# Fitting a helical minibinder to a SnoaL-like protein

The target is a SnoaL-like domain-containing protein from Acinetobacter gerneri, and the binder is an 88-residue miniprotein.

Target sequence: MKQFDLKQRAIEFLGLITQGEIQQAYADYAAENMIHHNAYFKGDRESLKNGMLANDQLFPHKIYDVKHVYQDQETVIVHAHLRFEIDDIGMNVIHICRFEQAKIVELWDIGQTIPTEKLNENGVF

Starting binder: DREILRYLVRQMFERVPQAGGDEERQSTLFVRLVTRIFDIGLPRGFSLDDFNDAFQKMLEYPDESLESAKSFFPEARSEFSKFLEENR

Co-folded model of the target and the binder:
């Protein structure tokens, strides 16, 4: 049975996406039958890929700063600070990647826009 | 399809208030993002009516956190009209 570093593969996938290499990210890391749970698109692989391509055109200089990575069996959770422009306050984001072998077969993304007013003294990360 | 355009417009409205700097910088960013949305949508076959519909639906969306971004729309609409006229 082949063993893969799934935490590293999830970080690589999300890094390629935010660097604008969406075609490469999907070719190398996304299963042909991948499904997803983004509320703004149809649940198939290609619909999300097209949304990511459009997002990259709108925000071509995103910054994805990984804060924590967790793994339970074949499921990896990436907790990150996503910024869309330089000086952007950004979003607190969670990506959940479920793998079969080396490929992502199911993806969740959950985001919270970070408030400009910093009420919580512990921050959001 | 139309969900991409609505998604992009929503992203613009959500991100502008979070940009650093003063109101003038945020207004400039808003206009720039409108231009990018047109550059994204025109090759995909979206019409002026499609863009106006997406922008209007965002303006009608009842979310107080987006009100500051909505204040830039008249300027952005003017720039959009100029862009389409120049590229007819």
């Amino acid at each position: 049975m082949k063993q893969f570093d799934l935490k590293q593969r999830a970080i690589e996938f999300l890094g390629l996406i935010t660097q604008g290499e969406i075609q490469q990210a999907y070719a190398d890391y996304a299963a042909e039958n991948m499904i997803h749970h983004n509320a703004y698109f149809k649940g198939d692989r290609e619909s999300l890929k097209n949304g990511m391509l459009a997002n990259d055109q709108l925000f071509p200089h995103k910054i994805y700063d990984v804060k924590h990575v967790y793994q339970d069996q074949e499921t990896v959770i990436v907790h990150a600070h996503l910024r869309f422009e330089i000086d952007d306050i950004g979003m607190n984001v969670i990506h959940i990647c479920r793998f079969e072998q080396a490929k992502i077969v199911e993806l969740w993304d959950i985001g919270q826009t970070i408030p400009t007013e910093k009420l919580n003294e512990n921050g959001v990360f | 399809d139309r969900e991409i355009l609505r998604y992009l417009v929503r992203q613009m409205f959500e991100r502008v208030p979070q940009a650093g700097g003063d109101e003038e910088r945020q207004s400039t960013l808003f206009v720039r993002l409108v231009t990018r949305i047109f550059d994204i949508g025109l090759p995909r076959g979206f019409s002026l009516d499609d863009f106006n519909d997406a922008f209007q639906k965002m303006l009608e969306y009842p979310d107080e956190s987006l009100e500051s971004a909505k204040s830039f729309f008249p300027e952005a609409r003017s720039e959009f009209s100029k862009f389409l006229e120049e590229n007819r």

The site comprises a helical stretch of the target around Ala54, Asn55 and Leu58, loops bearing Tyr40, Phe41, Phe59, Phe84, Glu85 and Asp87, and the strand residues Met91 and Thr113. The binder meets it with helices 1 and 2. All structures and effects on binding come from computation, with nothing measured in the laboratory.

Each round makes swaps in the binder and compares the result with the reference, the best design so far.

## Round 1

Gly20Arg + Ser65Ala is predicted to be deleterious. Both positions lie in loops. Arginine could in principle pair with the target's Asp87, but it only grazes that residue, as glycine did. Position 65 stays clear of the target, so the contacts leave the loss unexplained.

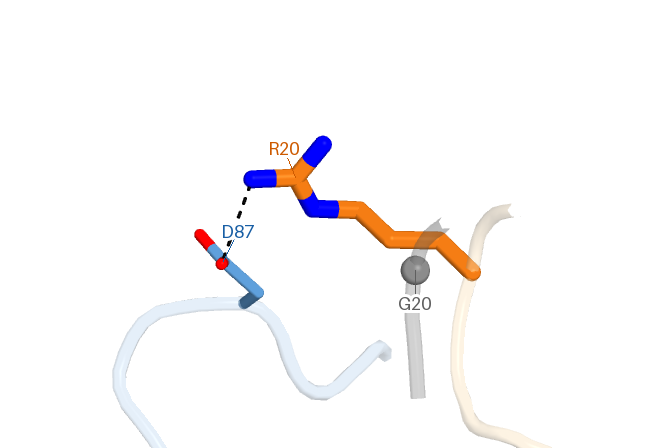
Gly20Arg near Asp87, with the old side chain in gray, the new one in orange and target residues in blue. These views use one predicted model apiece and draw its polar contacts as dashes; the discussion ignores those that don't recur across predictions.

## Round 2

With Arg15Trp + Gly20His, predicted affinity falls sharply. Arg15, on helix 1, lies against the target's Phe59, Phe84 and Met91 and hydrogen-bonds to Thr113. Tryptophan reaches Leu82 but gives up Phe59 and the bond, suggesting that bulk cannot replace a flexible chain with a polar tip. His20 makes no lasting contact, and the binder's Arg25 loses its salt bridge to the target's Asp87.

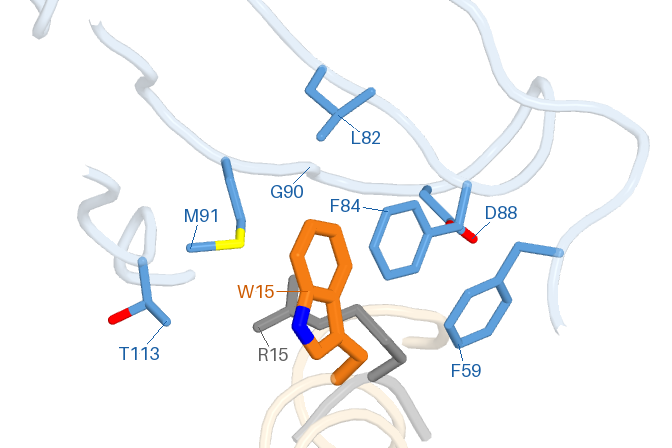
Arg15Trp among the target's Phe59, Leu82, Phe84, Met91 and Thr113.

## Round 3

Arg25Lys + Arg36Met, both on helix 2, is predicted to be harmful. Lysine keeps the charge but loses the bridge to the target's Asp87. Methionine still touches the target's Leu58, yet cannot reproduce arginine's hydrogen bond to that residue's backbone or its salt bridge with Glu85. Either polar loss could be responsible.

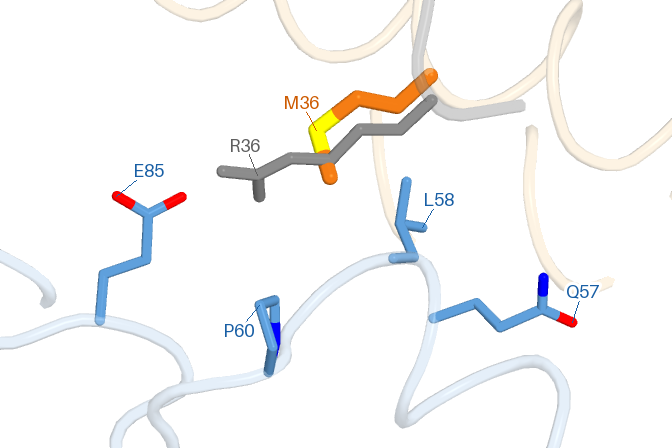
Arg36Met beside the target's Gln57, Leu58, Pro60 and Glu85.

## Round 4

Leu8Phe + Gln18Met makes predicted affinity decrease greatly, and the model cannot place the binder reliably. In the reference, these helix 1 residues do different jobs: Leu8 rests on the target's Ala54 and Leu58, while Gln18 hydrogen-bonds to the backbones of Ile89 and Ile114. A ring may crowd the first site, and methionine lacks the amide useful at the second.

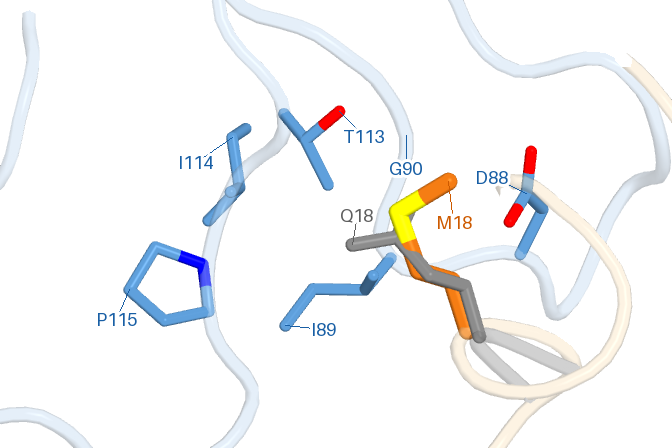
Gln18Met near the target's Ile89, Gly90, Thr113 and Ile114.

## Round 5

Glu3Asp + Leu33Trp is predicted to be neutral, and the reference stands. Position 3, on helix 1, skims the target's Tyr40, Phe41 and Lys42 with either acid. On helix 2, Trp33 covers the target's Leu58 and Phe59 as leucine did, so there appears to be room for a ring. The binder's Arg10 loses its hydrogen bond to the target's Tyr40.

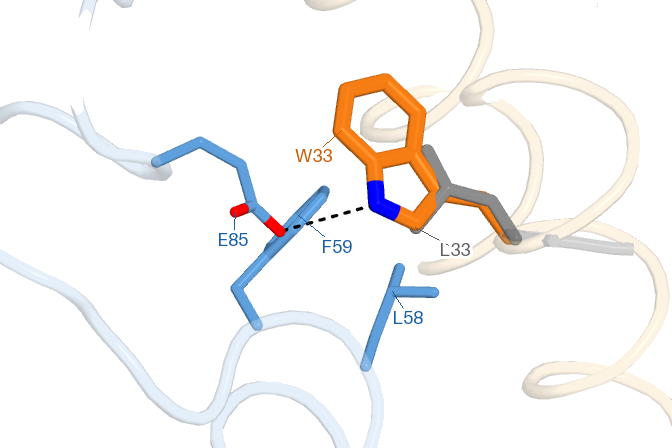
Leu33Trp against the target's Leu58, Phe59 and Glu85.

## Round 6

Predicted affinity falls steeply with Ile4Gln + Met12Phe, and the binding mode becomes uncertain. Ile4 originally leans on the target's Asn50, whereas Met12, also on helix 1, has no persistent target contact. Added polarity at 4 may weaken the interface, or a ring at 12 may disturb the binder's own packing.

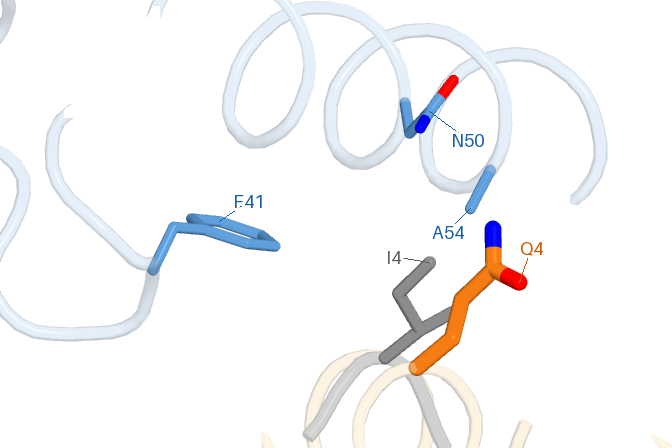
Ile4Gln near the target's Phe41, Asn50 and Ala54.

## Round 7

Leu8Phe + Arg10Gln is predicted to be strongly deleterious, with no trustworthy arrangement of the complex. The reference's Arg10, on helix 1, lies along the target's Tyr40 and hydrogen-bonds to it, which the shorter glutamine may not manage. Phe8 recurs from round 4 and is also suspect.

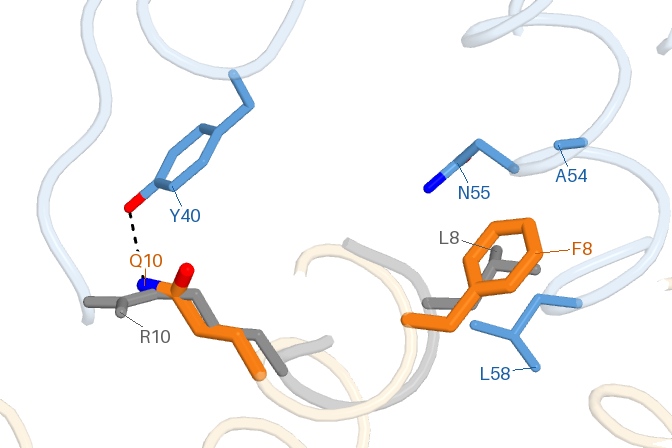
Leu8Phe and Arg10Gln with the target's Tyr40, Ala54, Asn55 and Leu58.

## Round 8

For Gln11Val + Arg15Leu, predicted affinity decreases. The binder shifts, and Val11, on helix 1, meets the target's Asn55 and Leu58 instead of Phe59. Leu15 keeps Phe59 and Phe84 but loses Met91 and the Thr113 bond. The binder's Tyr7 also leaves the target's Asn55. New contacts around the target's Tyr40 and Asn50 apparently do not compensate.

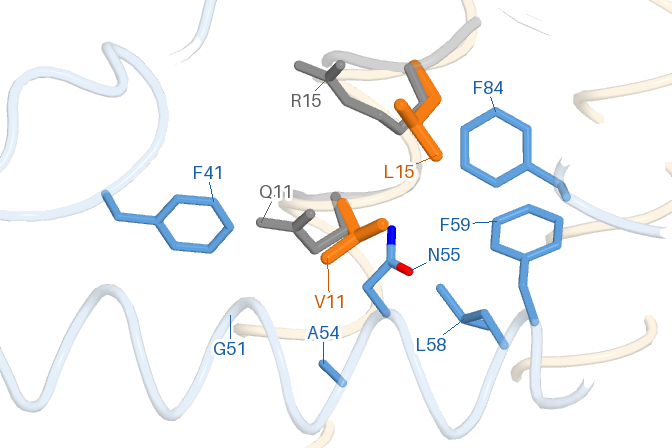
Gln11Val and Arg15Leu near the target's Asn55, Leu58, Phe59 and Phe84, with the old binder laid onto the new pose.

## Round 9

Tyr7Asn + Arg44Ser is predicted to be very harmful, leaving the binder's position in doubt. Tyr7, on helix 1, normally nestles against the target's Tyr40 and Phe41 and hydrogen-bonds to Asn55. Arg44, on helix 2, bonds to the target's Gln57. Both replacements are probably too short for these jobs.

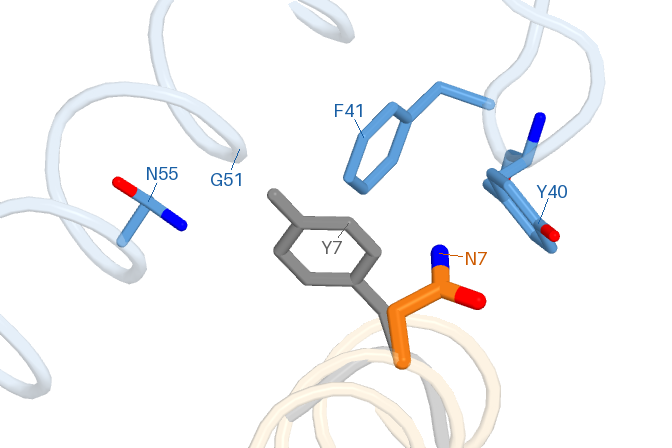
Tyr7Asn near the target's Tyr40, Phe41 and Asn55, with the variant laid onto the earlier design's pose.

## Round 10

Ile4Val + Leu8Phe brings a large fall in predicted affinity, again without a dependable model of the complex. Valine trims the side chain that touches the target's Asn50. Phe8 has now failed with three different partners, which suggests that the surface at the target's Ala54 and Leu58 cannot accommodate its ring, although it is never tested alone.

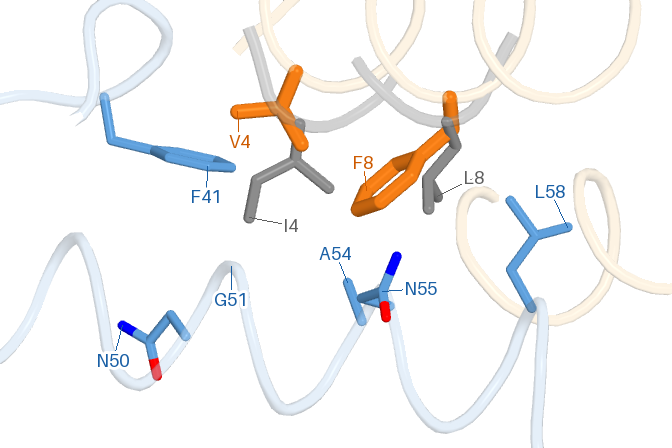
Ile4Val and Leu8Phe facing the target's Phe41, Asn50, Ala54 and Leu58.

## Round 11

Leu33Tyr + Asp63Pro is predicted to be beneficial. Tyrosine retains the contacts with the target's Leu58 and Phe59 and adds a hydrogen bond to Glu85, made by neither leucine nor tryptophan. A ring tipped with a hydroxyl plausibly suits this border between oily and charged surface. Pro63 lies off the interface but may contribute by stiffening its loop. Both swaps enter the reference.

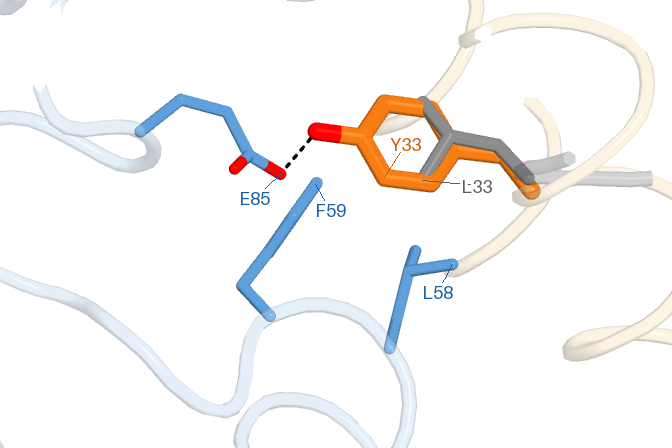
Leu33Tyr beside the target's Leu58, Phe59 and Glu85.

## Round 12

Predicted affinity decreases markedly with Ile4Thr + Tyr33Leu. In the current reference, Ile4 contacts the target's Phe41 and Asn50, while the smaller, more polar threonine merely brushes Ala54. Restoring Leu33 preserves the nonpolar contacts but removes the bond to the target's Glu85, so both helices give something up.

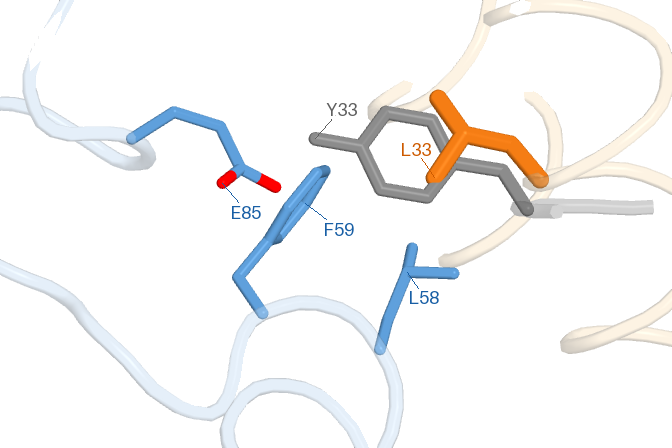
Tyr33Leu against the target's Leu58, Phe59 and Glu85.

## Round 13

Ile4Thr + Tyr33Glu is predicted to be highly deleterious, and the model settles on no reliable placement. Thr4 is shared with the previous round. Glu33 would put a negative charge over the target's Leu58 and Phe59 and near its Glu85, where repulsion may replace a hydrogen bond.

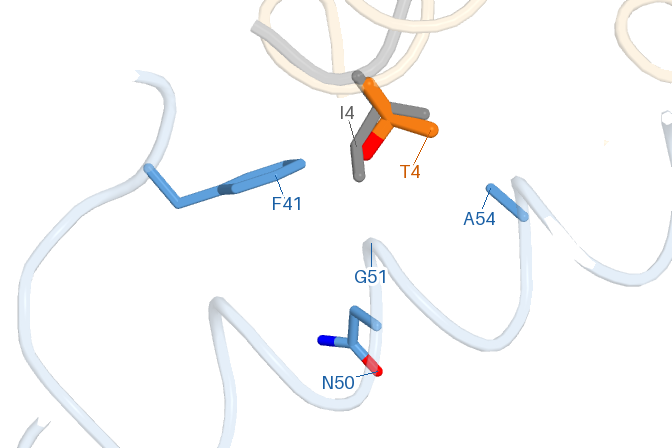
Ile4Thr near the target's Phe41, Asn50, Gly51 and Ala54.

## Round 14

With Ile4Leu + Gln11Met, predicted affinity rises. Leu4 sits against the target's Ala54 instead of Phe41 and Asn50. Met11 keeps the target's Phe59 and also reaches Phe84, and its flexible, nonpolar chain probably suits these rings better than an amide does. The binder's Tyr7 loses its packing against the target's Asn55 but keeps the hydrogen bond. The swaps share the credit and both join the reference.

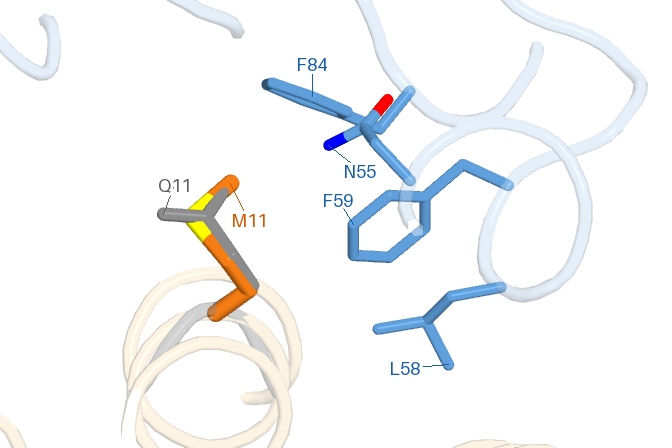
Gln11Met among the target's Asn55, Leu58, Phe59 and Phe84.

## Round 15

Arg32Lys + Leu48Asp is predicted to be severely harmful. Position 32, on helix 2, only grazes the target's Glu85 with either residue, and the binder's Leu29 loses its contact there. Position 48, on helix 3, does not engage the target, so replacing its leucine with a charge may instead unsettle the fold.

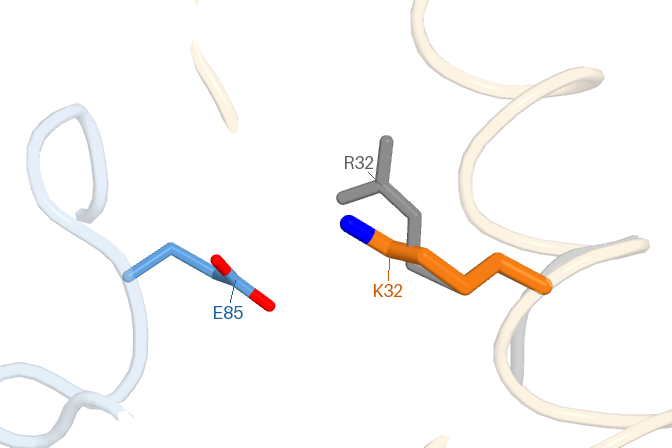
Arg32Lys near the target's Glu85.

## Round 16

Under Ile37Leu + Asp53Glu, predicted affinity falls. Ile37, on helix 2, presses against the target's Leu58, whereas its isomer leucine hardly reaches it, so branching may matter here. Position 53, on helix 3, makes no sustained target contact, but its swap could also contribute.

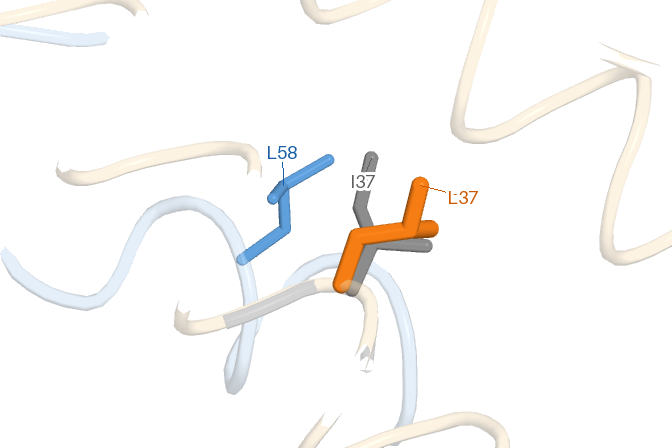
Ile37Leu beside the target's Leu58.

## Round 17

Thr28Glu + Pro74Gln is predicted to be deleterious. Neither position, on helices 2 and 4 respectively, holds the target before or after. The hydrogen bond from the binder's Arg44 to the target's Gln57 disappears, hinting at an indirect effect.

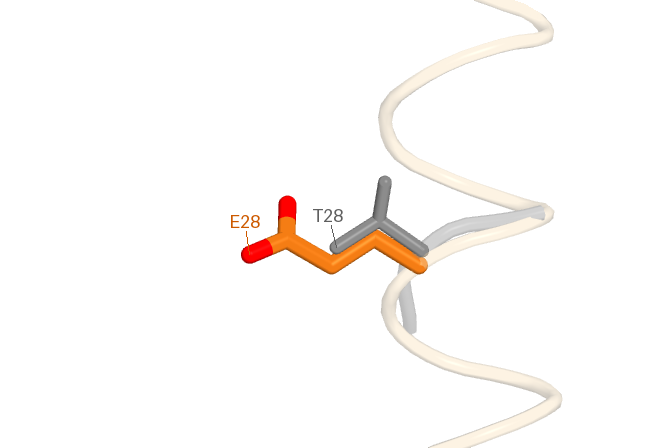
Thr28Glu, with no target residue close enough to be drawn.

## Round 18

Asp53Glu + Ser65Ala produces a large decrease in predicted affinity. Both are mild swaps away from the interface, and the contacts offer no explanation. Each also appeared in an earlier losing pair.

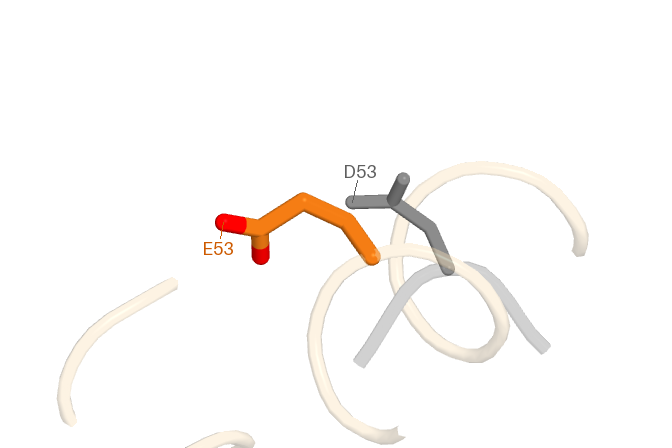
Asp53Glu, with no target residue within drawing range.

## Round 19

For Gln26Ala + Ser65Ala, predicted affinity falls a long way. Neither position 26, on helix 2, nor position 65 engages the target. The binder's Arg15 nevertheless trades the target's Met91 and its Thr113 bond for contacts with Glu85 and Asp88, which may account for some of the loss.

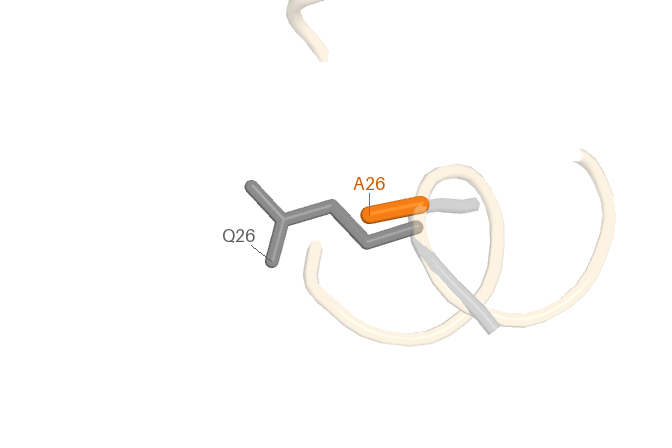
Gln26Ala, with no target residue near enough to show.

## The resulting design

The best design is the reference from round 14, carrying Ile4Leu + Gln11Met + Leu33Tyr + Asp63Pro. Its predicted affinity is far higher than the starting binder's, and its interface is modelled with confidence.

Final binder: DRELLRYLVRMMFERVPQAGGDEERQSTLFVRYVTRIFDIGLPRGFSLDDFNDAFQKMLEYPPESLESAKSFFPEARSEFSKFLEENR

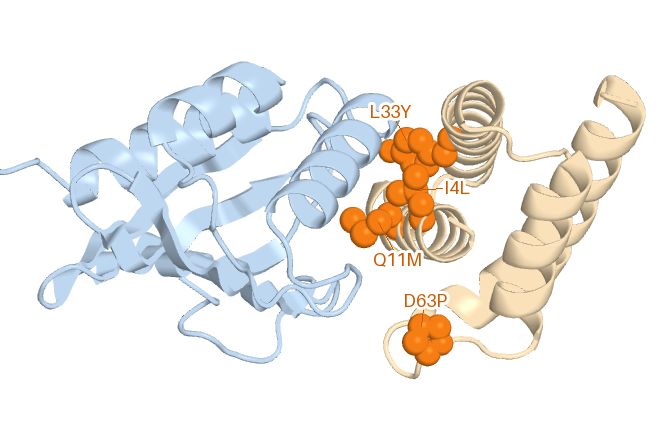
The final complex, with the target in pale blue, the binder in pale orange and the side chains changed from the start as orange spheres.

## What this target wants

The predictions favor a nonpolar center over the target's Ala54, Leu58, Phe59 and Phe84. The binder supplies it with leucines at 4 and 8, methionine at 11 and isoleucines at 37 and 40.

Around that center, they favor side chains that combine packing with hydrogen bonding. The binder's Tyr7 and Arg10 engage the target's Tyr40 region, Tyr33 links Leu58 and Phe59 to Glu85, and Arg15 spans Phe59, Phe84 and Met91 while bonding to Thr113 and Asp88. At the rim, the binder's Gln18 and Arg36 bond to target backbone, and Arg25 and Arg44 reach Asp87 and Gln57.

Since all swaps come in pairs, individual verdicts remain inferences. The predictions argue against phenylalanine at binder position 8, small or polar residues at 4, an acid at 33, shortening Tyr7 and replacing the interface arginines. They also favor keeping Leu48, Asp53 and Ser65, since distance from the target does not make a swap harmless.